Mutating an antibody Fv against a MarR family regulator

The surface covered by this antibody Fv was mostly helical, with adjoining strand and loop residues, and mixed nonpolar patches with charged side chains. It belonged to a MarR family winged helix-turn-helix transcriptional regulator from Beijerinckiaceae. All structures and binding effects described here were computed, and none was measured.

Target sequence: MTRNKQEAVRGDAAPRQRPKQPLFVPPVTISNETFWVDGRDDWLRETLYLMVLCLNQLHTFREAFGRAMDLTSPQFAVLMGTAYTQGVEGVSIGTLATHVHLAPTHVTTEVGRLIRLGLLQKRPNNEDRRSVLVRLSPQGEKAIRAVVPLVRSVNDQLFDSVTRDELQSILQFFRRFATNSEIALTRINSTKRPAKRRSAKTPD

Starting Fv: VH: EVQLVQSGAEVKKPGASVKVSCKASGYTSTVYWIYWVRQAPGQGLEWIGEILPLNGKTNFNEKFKSRATLTVDTSTSTAYLELSSLRSEDTAVYYCARLTPIFYWGQGTLVTVSS VL: DIQMTQSPSSLSASVGDRVTITCKASQNIDDNLAWFQQKPGKAPKGLIRSASNLLSGVPSRFSGSGSGTDFTLTISSLQPEDFATYYCQQLLTDPTTFGQGTKVEIK

This is the structural model for those sequences.
């Protein structure tokens, strides 16, 4: 990849005696040598930077879908999560929170806002009177049916030429990465300060 | 804040057509249906139909389906109701409304059909 | 179509009175019921969604109850500005249908 652009016209030039500046060779950032090429982990580093780029882009799409519905990004996520988990009876806050990967208290807040907006409704939980089920209102169902073609058109472009095997591998990678991230964050928490946290290492 | 602003009052003769506009301002999503409802003098509210701004899909009360046309110009955020073959019983205030996320109603447009 | 029937058609009450208006649906609509207030010459204004959820900016003297086919709007202490016609609306299915209205007059 690195090319010396000066070698094409060296036939009659006086020799350049000044050596190139010393090259800084960064230390590897992972111990697993199967990720190294010639003692460097460049493609792991590239992968991490691409992951950050793609996560930012996904966040941007969620914000755009939210704006299409006059909703914030978390409201959109909770509304869509409800639509795909509610079943016949509705979905509990706990189950919904697990599905959308938000804290239960955060989901409770967004559900309350979506109910006031007329997009969600509470239902009694006949199986557990201590909890409440949540489902789309009829107007929420109409809104979901209206936005899904937009979501589909964006996803069709995002996953163009992506194979089923690639998507399954990516799914398994993210499941493992999410679990490993929880463990890794525990090890960092004793040093948690407002400074110097690298966004490339934190998925959120 | 969302506002729905309708065109002014109209006087029409039987057999004519009328076109009422409804312009949205503020945050205006294209995924929420715009409803059209009318209210004859001294009477209750009657649903005419609805249109989805995103793709122009419509649903109509069967009573109006043959005479009503609903359209949207997304570039101006304006919905239109056109009602043809007017009769004296079409005299009413015509409203546009958005029922979600919260209720927004236009101020209404009086259409008077008289000889 | 789902028919919505309100009672009474009109009532007269004094400031401070508790007022109750009922709405019956011709079939089960769960809690998919809204209440509106309409003053003369004005567009309807939403009061309650999902049978009992008070909308933002609506005074707390308004409340709604019911599920299935029988619904009630209650004004706990009638104020002069509550003189209006009140409508219920089912939001379960198209065509969305309205009750015929209840006119509240202040004595």
């Amino acid at each position: 990849m690195t090319r010396n652009k000066q070698e094409a016209v060296r036939g009659d030039a006086a020799p350049r005696q000044r050596p190139k500046q010393p090259l800084f060779v960064p230390p590897v950032t992972i111990s697993n040598e199967t990720f190294w090429v010639d003692g460097r982990d460049d493609w792991l580093r590239e992968t991490l930077y691409l992951m950050v780029l793609c996560l930012n882009q996904l966040h941007t799409f969620r914000e755009a879908f939210g704006r299409a519905m006059d909703l914030t990004s978390p409201q959109f996520a909770v509304l869509m999560g409800t639509a795909y988990t509610q079943g016949v009876e509705g979905v509990s806050i706990g189950t919904l929170a697990t599905h959308v990967h938000l804290a239960p208290t955060h989901v409770t807040t967004e559900v309350g806002r979506l109910i006031r907006l007329g997009l969600l409704q509470k239902r009694p939980n006949n199986e557990d009177r201590r909890s409440v089920l949540v489902r789309l209102s009829p107007q929420g169902e109409k809104a979901i049916r209206a936005v899904v073609p937009l979501v589909r058109s964006v996803n069709d472009q995002l996953f163009d030429s992506v194979t089923r095997d690639e998507l399954q591998s990516i799914l398994q990678f993210f499941r493992r990465f999410a679990t490993n991230s929880e463990i890794a964050l525990t090890r960092i928490n004793s040093t948690k300060r407002p400074a110097k946290r690298r966004s490339a290492k934190t998925p959120d | 804040e969302v506002q729905l602003v309708q065109s002014g009052a109209e006087v029409k003769k039987p057999g004519a057509s009328v076109k009422v506009s409804c312009k949205a301002s503020g945050y205006t999503s294209t995924v929420y249906w715009i409803y059209w409802v009318r209210q004859a003098p001294g009477q209750g509210l009657e649903w005419i139909g609805e249109i989805l701004p995103l793709n122009g899909k419509t649903n109509f009360n069967e009573k109006f389906k043959s005479r009503a046309t609903l359209t949207v110009d997304t570039s101006t955020s304006t919905a239109y109701l056109e009602l043809s073959s007017l009769r004296s019983e079409d005299t009413a205030v015509y409203y546009c409304a958005r029922l979600t996320p919260i209720f927004y109603w236009g101020q209404g447009t009086l259409v008077t059909v008289s000889s | 179509d789902i028919q919505m029937t309100q009672s009474p058609s009109s009532l007269s009450a004094s400031v401070g009175d508790r007022v109750t208006i009922t709405c019956k649906a011709s079939q089960n609509i769960d809690d998919n019921l809204a209440w509106f207030q309409q003053k003369p010459g004005k567009a309807p204004k939403g009061l309650i969604r999902s049978a009992s959820n008070l909308l933002s900016g609506v005074p707390s003297r308004f409340s709604g109850s019911g599920s299935g086919t029988d619904f009630t709007l209650t004004i706990s202490s009638l104020q002069p500005e509550d003189f209006a016609t009140y409508y219920c609306q089912q939001l379960l299915t198209d065509p969305t249908t309205f009750g015929q209205g209840t006119k509240v007059e202040i004595k």

HC and LC mark the binder's heavy and light chain residues, and unprefixed residues belong to the target. Numbering runs sequentially along each chain.

1. Per the predictions, HC Tyr32Phe with LC Asp94Glu appeared to compromise binding. HC Tyr32 in CDR-H1 had hydrogen bonded to the Met69 backbone and rested against Met69 and Ala143, while LC Asp94 in CDR-L3 had formed a salt bridge with Lys142. Removing the hydroxyl or lengthening the acid could have upset these interactions, but the design gave no reliable pose to inspect.

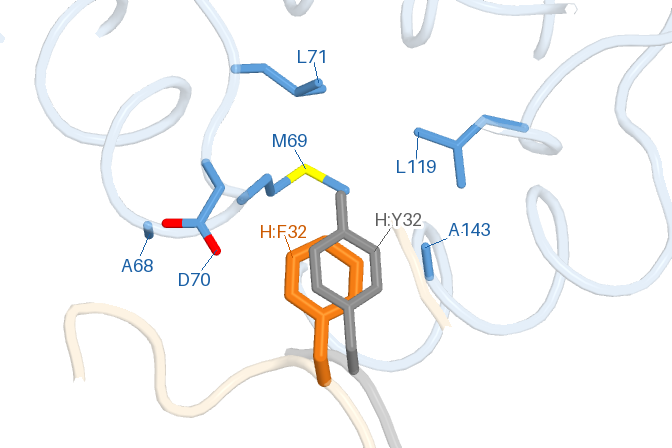
HC Tyr32Phe near Met69 and Ala143, with the old side chain gray, the new one orange and target residues blue. The close-ups each come from a single predicted structure, whose polar contacts are dashed; the text follows the consensus of the predictions, so the two can differ.

2. The HC Tyr32Arg, LC Asn53Asp variant was a far weaker predicted binder than the starting Fv, and it could not be placed with confidence. LC Asn53 in CDR-L2 had only grazed Ile115. Replacing an aromatic ring with a charge beside nonpolar Met69 and Ala143 was plausibly costly, although the new aspartate may also have contributed.

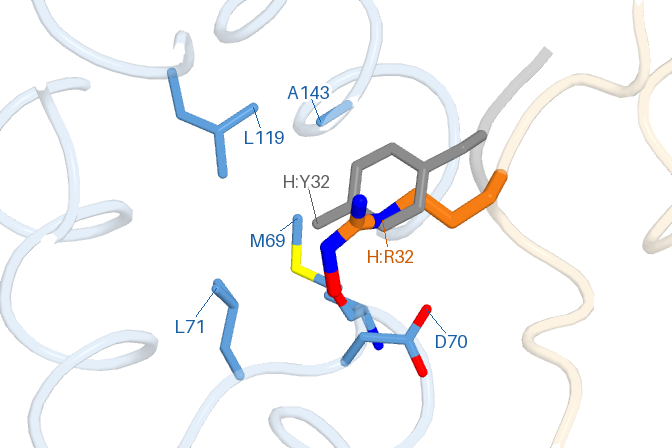
HC Tyr32Arg beside target Met69, Asp70 and Ala143.

3. Applied to the starting Fv, HC Leu54Tyr, HC Thr100Ile and LC Asp30Glu were predicted to benefit binding. In CDR-H2, HC Tyr54 lay against Pro149, whereas leucine had hardly reached Ala146. In CDR-H3, HC Ile100 kept threonine's contacts with Leu119 and Gln139 and added Gly118. In CDR-L1, LC Glu30 turned a marginal contact with Arg123 into salt bridges with Arg123 and Arg135. Extra reach may have helped at any of these sites, and all three mutations were carried forward.

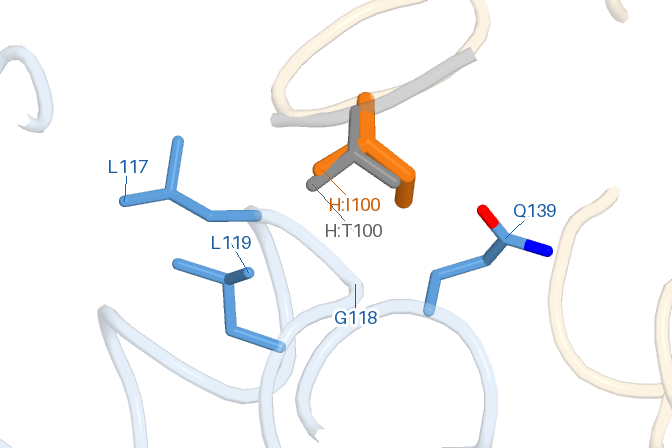
HC Thr100Ile among target Gly118, Leu119 and Gln139.

4. The computed verdict on HC Tyr54Leu with LC Asn32Gln was sharply reduced binding against the best design so far. Returning to leucine gave up the Pro149 contact. LC Gln32 in CDR-L1 still touched Pro138 but lacked asparagine's hydrogen bond to Gln121, and the salt bridge from LC Glu30 to Arg123 also disappeared. The longer amide may have fitted this polar cluster poorly, though its effect could not be separated from the reversion.

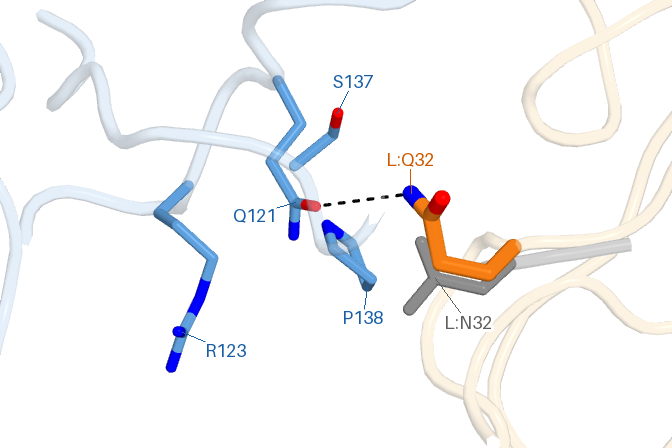
LC Asn32Gln near target Gln121, Arg123 and Pro138.

5. The binder bearing HC Pro101Ile and HC Ile102Arg was expected to stick better than the best design so far. Both CDR-H3 positions had faced Leu117, the second only loosely. Now HC Ile101 nestled against Met69 and Leu119, a reasonable nonpolar match, and HC Arg102 lay along Asp70, hydrogen bonding to its backbone. Elsewhere, HC Val31 traded Met69 for Ala68 and Leu150, and HC Tyr35 lost a hydrogen bond to Gln139, suggesting that the interface had resettled. Both mutations were kept.

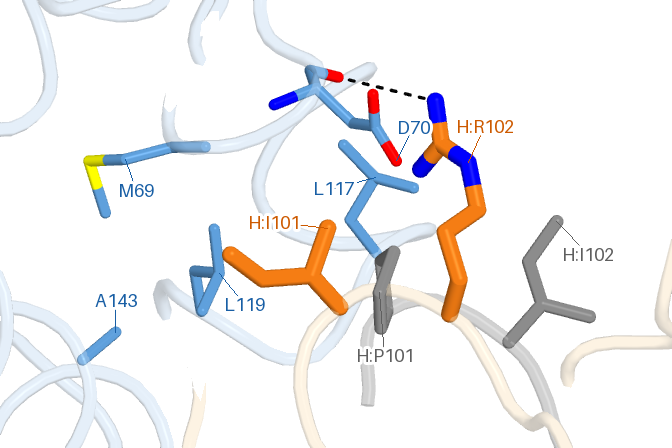
HC Pro101Ile and HC Ile102Arg with target Met69, Asp70, Leu117 and Leu119.

6. In the modelling, LC Glu30Tyr with LC Asp94Ala appeared to compromise binding severely. The first acid had paired with Arg123 and Arg135, the second with Lys142. No trustworthy pose emerged, but neither replacement could form a salt bridge, so lost charge pairing was a likely explanation.

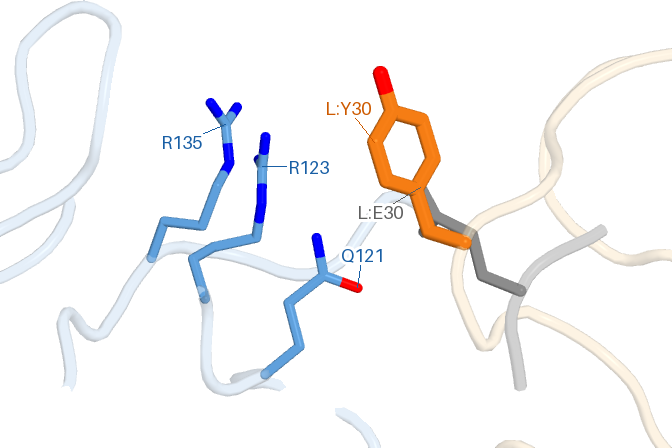
LC Glu30Tyr beside target Gln121, Arg123 and Arg135.

7. The HC Tyr27Glu, HC Ile100Leu, LC Arg49Tyr variant was computed to be a much weaker binder than the best design so far. HC Tyr27 in CDR-H1 had leaned on Asp70, whereas glutamate made no lasting contact, perhaps because like charges repel. Framework residue LC Arg49 had hydrogen bonded to the Leu117 backbone, but tyrosine merely rested on Gly118. HC Leu100 retained contact with Lys142 and added Gln139. HC Arg102 lost its bond to Asp70, and a new salt bridge from LC Asp31 to Arg123 evidently did not offset the losses.

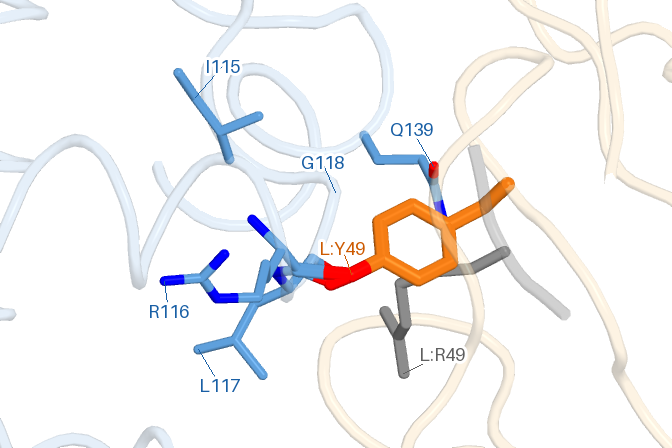
LC Arg49Tyr near target Arg116, Leu117 and Gly118.

8. Introduced together, HC Ser29Ile and HC Glu50Trp were predicted to be highly detrimental to binding. The CDR-H1 serine had hydrogen bonded to the Ala68 backbone, and the CDR-H2 glutamate had paired with Lys142. The bulkier replacements lacked the hydroxyl and the charge behind those interactions, though without a dependable pose this explanation remained an inference.

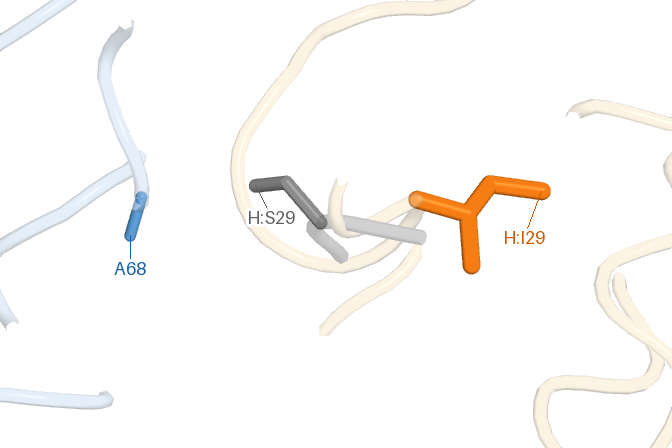
HC Ser29Ile beside target Ala68, with the variant laid onto the earlier design's pose.

9. The predicted verdict on HC Ile100Ser, LC Glu30Gln and LC Leu92Arg was greatly reduced binding. Serine gave up isoleucine's packing against Lys142 and only brushed Leu117. LC Gln30 hydrogen bonded to Gln121 in place of the salt bridges to Arg123 and Arg135. LC position 92 in CDR-L3 scarcely reached Pro138 with either side chain. Lost bulk and lost charge pairing were both plausible causes, and contacts also shifted around CDR-H1.

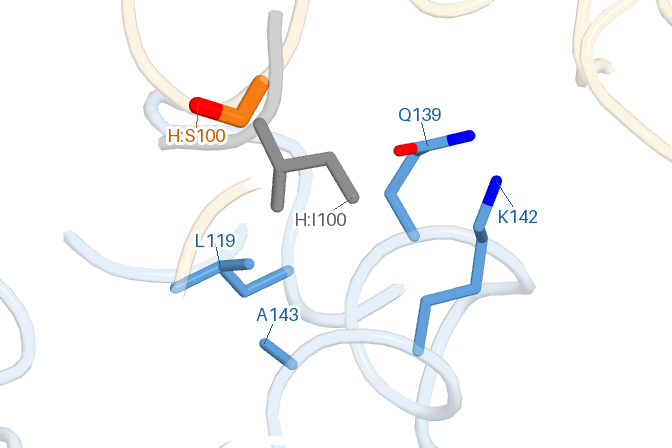
HC Ile100Ser among target Leu119, Gln139 and Lys142.

10. The binder bearing HC Lys57Asp and LC Leu91Thr was modelled as sticking better than the best design so far. HC position 57 in CDR-H2 made no stable target contact before or after, and LC position 91 in CDR-L3 stayed against Gln139. Elsewhere, HC Trp33 gained contact with Ala146 and the HC Leu99 backbone hydrogen bonded to Gln139, while HC Tyr32 and HC Arg102 let go of Asp70. The mutated residues' own contacts did not explain the gain, although a more negative binder might have suited this largely basic surface. Both mutations were carried forward.

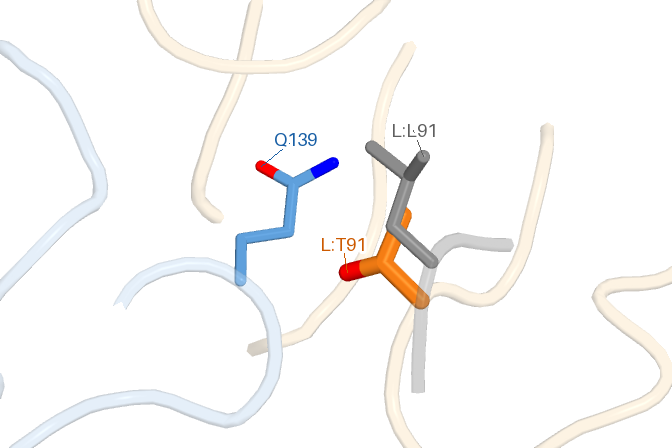
LC Leu91Thr next to target Gln139.

11. Per the calculations, HC Tyr54Arg with HC Leu99Ser appeared to weaken binding greatly. Tyrosine had by then covered Pro149 and Leu150, but arginine kept only Leu150. In CDR-H3, HC Ser99 lost the backbone hydrogen bond to Gln139, suggesting that leucine's side chain had helped position the loop. HC Ser29 and HC Val31 also lost their packing against Ala68, and new contacts elsewhere did not appear to compensate.

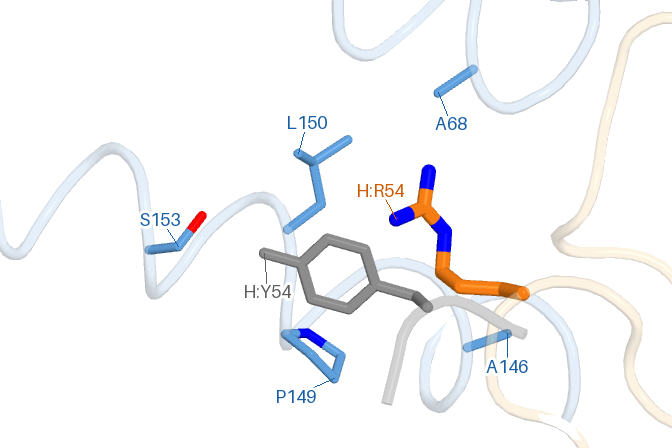
HC Tyr54Arg near target Pro149 and Leu150.

12. The HC Trp33Phe, HC Pro53Met variant was about the same as the best design so far in predicted binding. In CDR-H1, phenylalanine preserved the packing against Lys142 and Ala146 but lost tryptophan's hydrogen bond to the Lys142 backbone. HC position 53 in CDR-H2 had no persistent target contact either way. An aromatic ring thus seemed sufficient at HC position 33, but neither mutation was adopted.

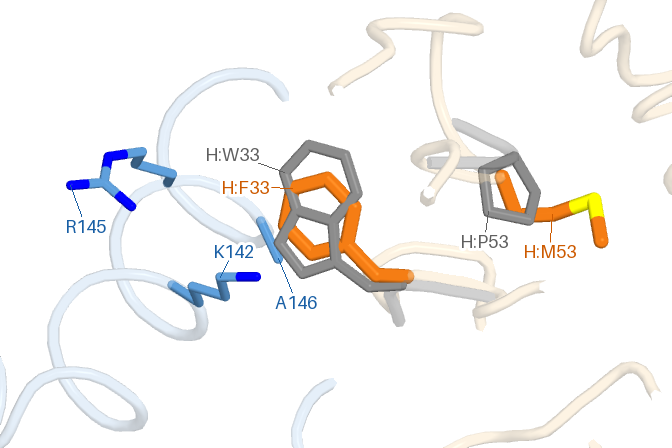
HC Trp33Phe and HC Pro53Met with target Lys142, Arg145 and Ala146.

13. Applied to the best design so far, LC Arg49Ala and LC Ser50Tyr were predicted to be very damaging to binding. Alanine lost arginine's packing against Leu117 and its hydrogen bonds to the Arg116 and Leu117 backbones. In CDR-L2, where serine had made only glancing contacts, tyrosine hydrogen bonded to Ser137, Gln139 and the Gly118 backbone. However, HC Leu99 lost its bond to Gln139, so the tyrosine may have displaced one interaction while making others.

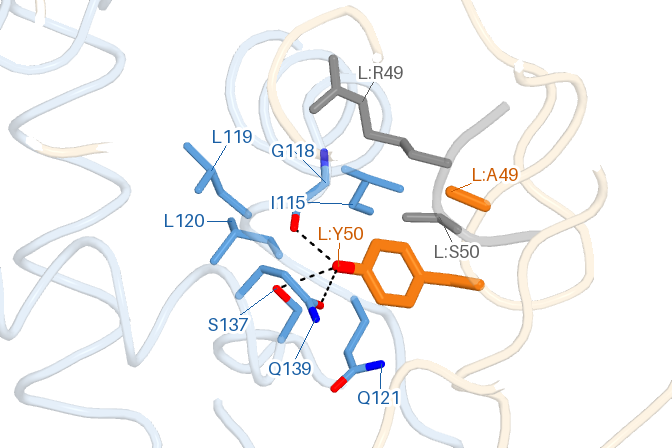
LC Ser50Tyr and LC Arg49Ala near target Gly118, Ser137 and Gln139.

14. The computed verdict on HC Trp33Phe with HC Ile101Leu was reduced binding. Leucine kept Leu119 but exchanged nonpolar Met69 for charged Asp70, and this time phenylalanine only skimmed Lys142 and Ala146. Packing against Ala68 was also lost. Since HC Trp33Phe had been tolerated in design 12, suspicion fell on leucine's different branching, although the two mutations could have interacted.

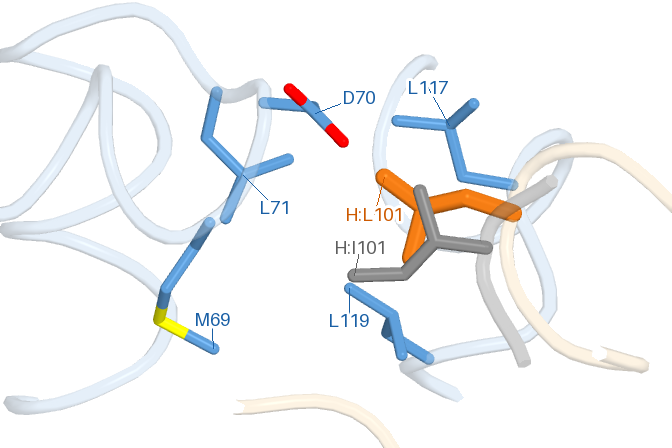
HC Ile101Leu among target Met69, Asp70 and Leu119.

Design 10 finished as the overall best, with a confidently modelled interface and far better predicted binding than the starting Fv. It carried HC Leu54Tyr, HC Lys57Asp, HC Thr100Ile, HC Pro101Ile, HC Ile102Arg, LC Asp30Glu and LC Leu91Thr.

Final Fv: VH: EVQLVQSGAEVKKPGASVKVSCKASGYTSTVYWIYWVRQAPGQGLEWIGEILPYNGDTNFNEKFKSRATLTVDTSTSTAYLELSSLRSEDTAVYYCARLIIRFYWGQGTLVTVSS VL: DIQMTQSPSSLSASVGDRVTITCKASQNIEDNLAWFQQKPGKAPKGLIRSASNLLSGVPSRFSGSGSGTDFTLTISSLQPEDFATYYCQQTLTDPTTFGQGTKVEIK

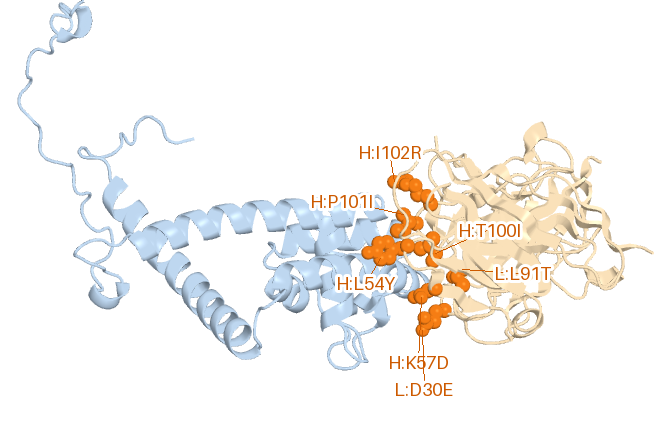
The whole final complex, with the target pale blue, the binder pale orange and side chains that differ from the start as orange spheres.

Because mutations always came in groups, preferences at single positions were inferences. The predictions favored acids facing the target's basic residues: LC Glu30 by Arg135, and HC Glu50 and LC Asp94 around Lys142. They also favored aromatic rings at HC positions 33 and 54, over Ala146 and Pro149 respectively, with HC Ile100 against Gln139 and Lys142 and HC Ile101 against Met69 and Leu119. Hydrogen bonds from HC Ser29, LC Asn32, LC Arg49 and the HC Leu99 backbone accompanied that packing. Designs that neutralized those acids, shrank HC Ile100, or replaced HC Tyr32 or those hydrogen bonding residues all fared worse in the predictions, even when new contacts appeared elsewhere.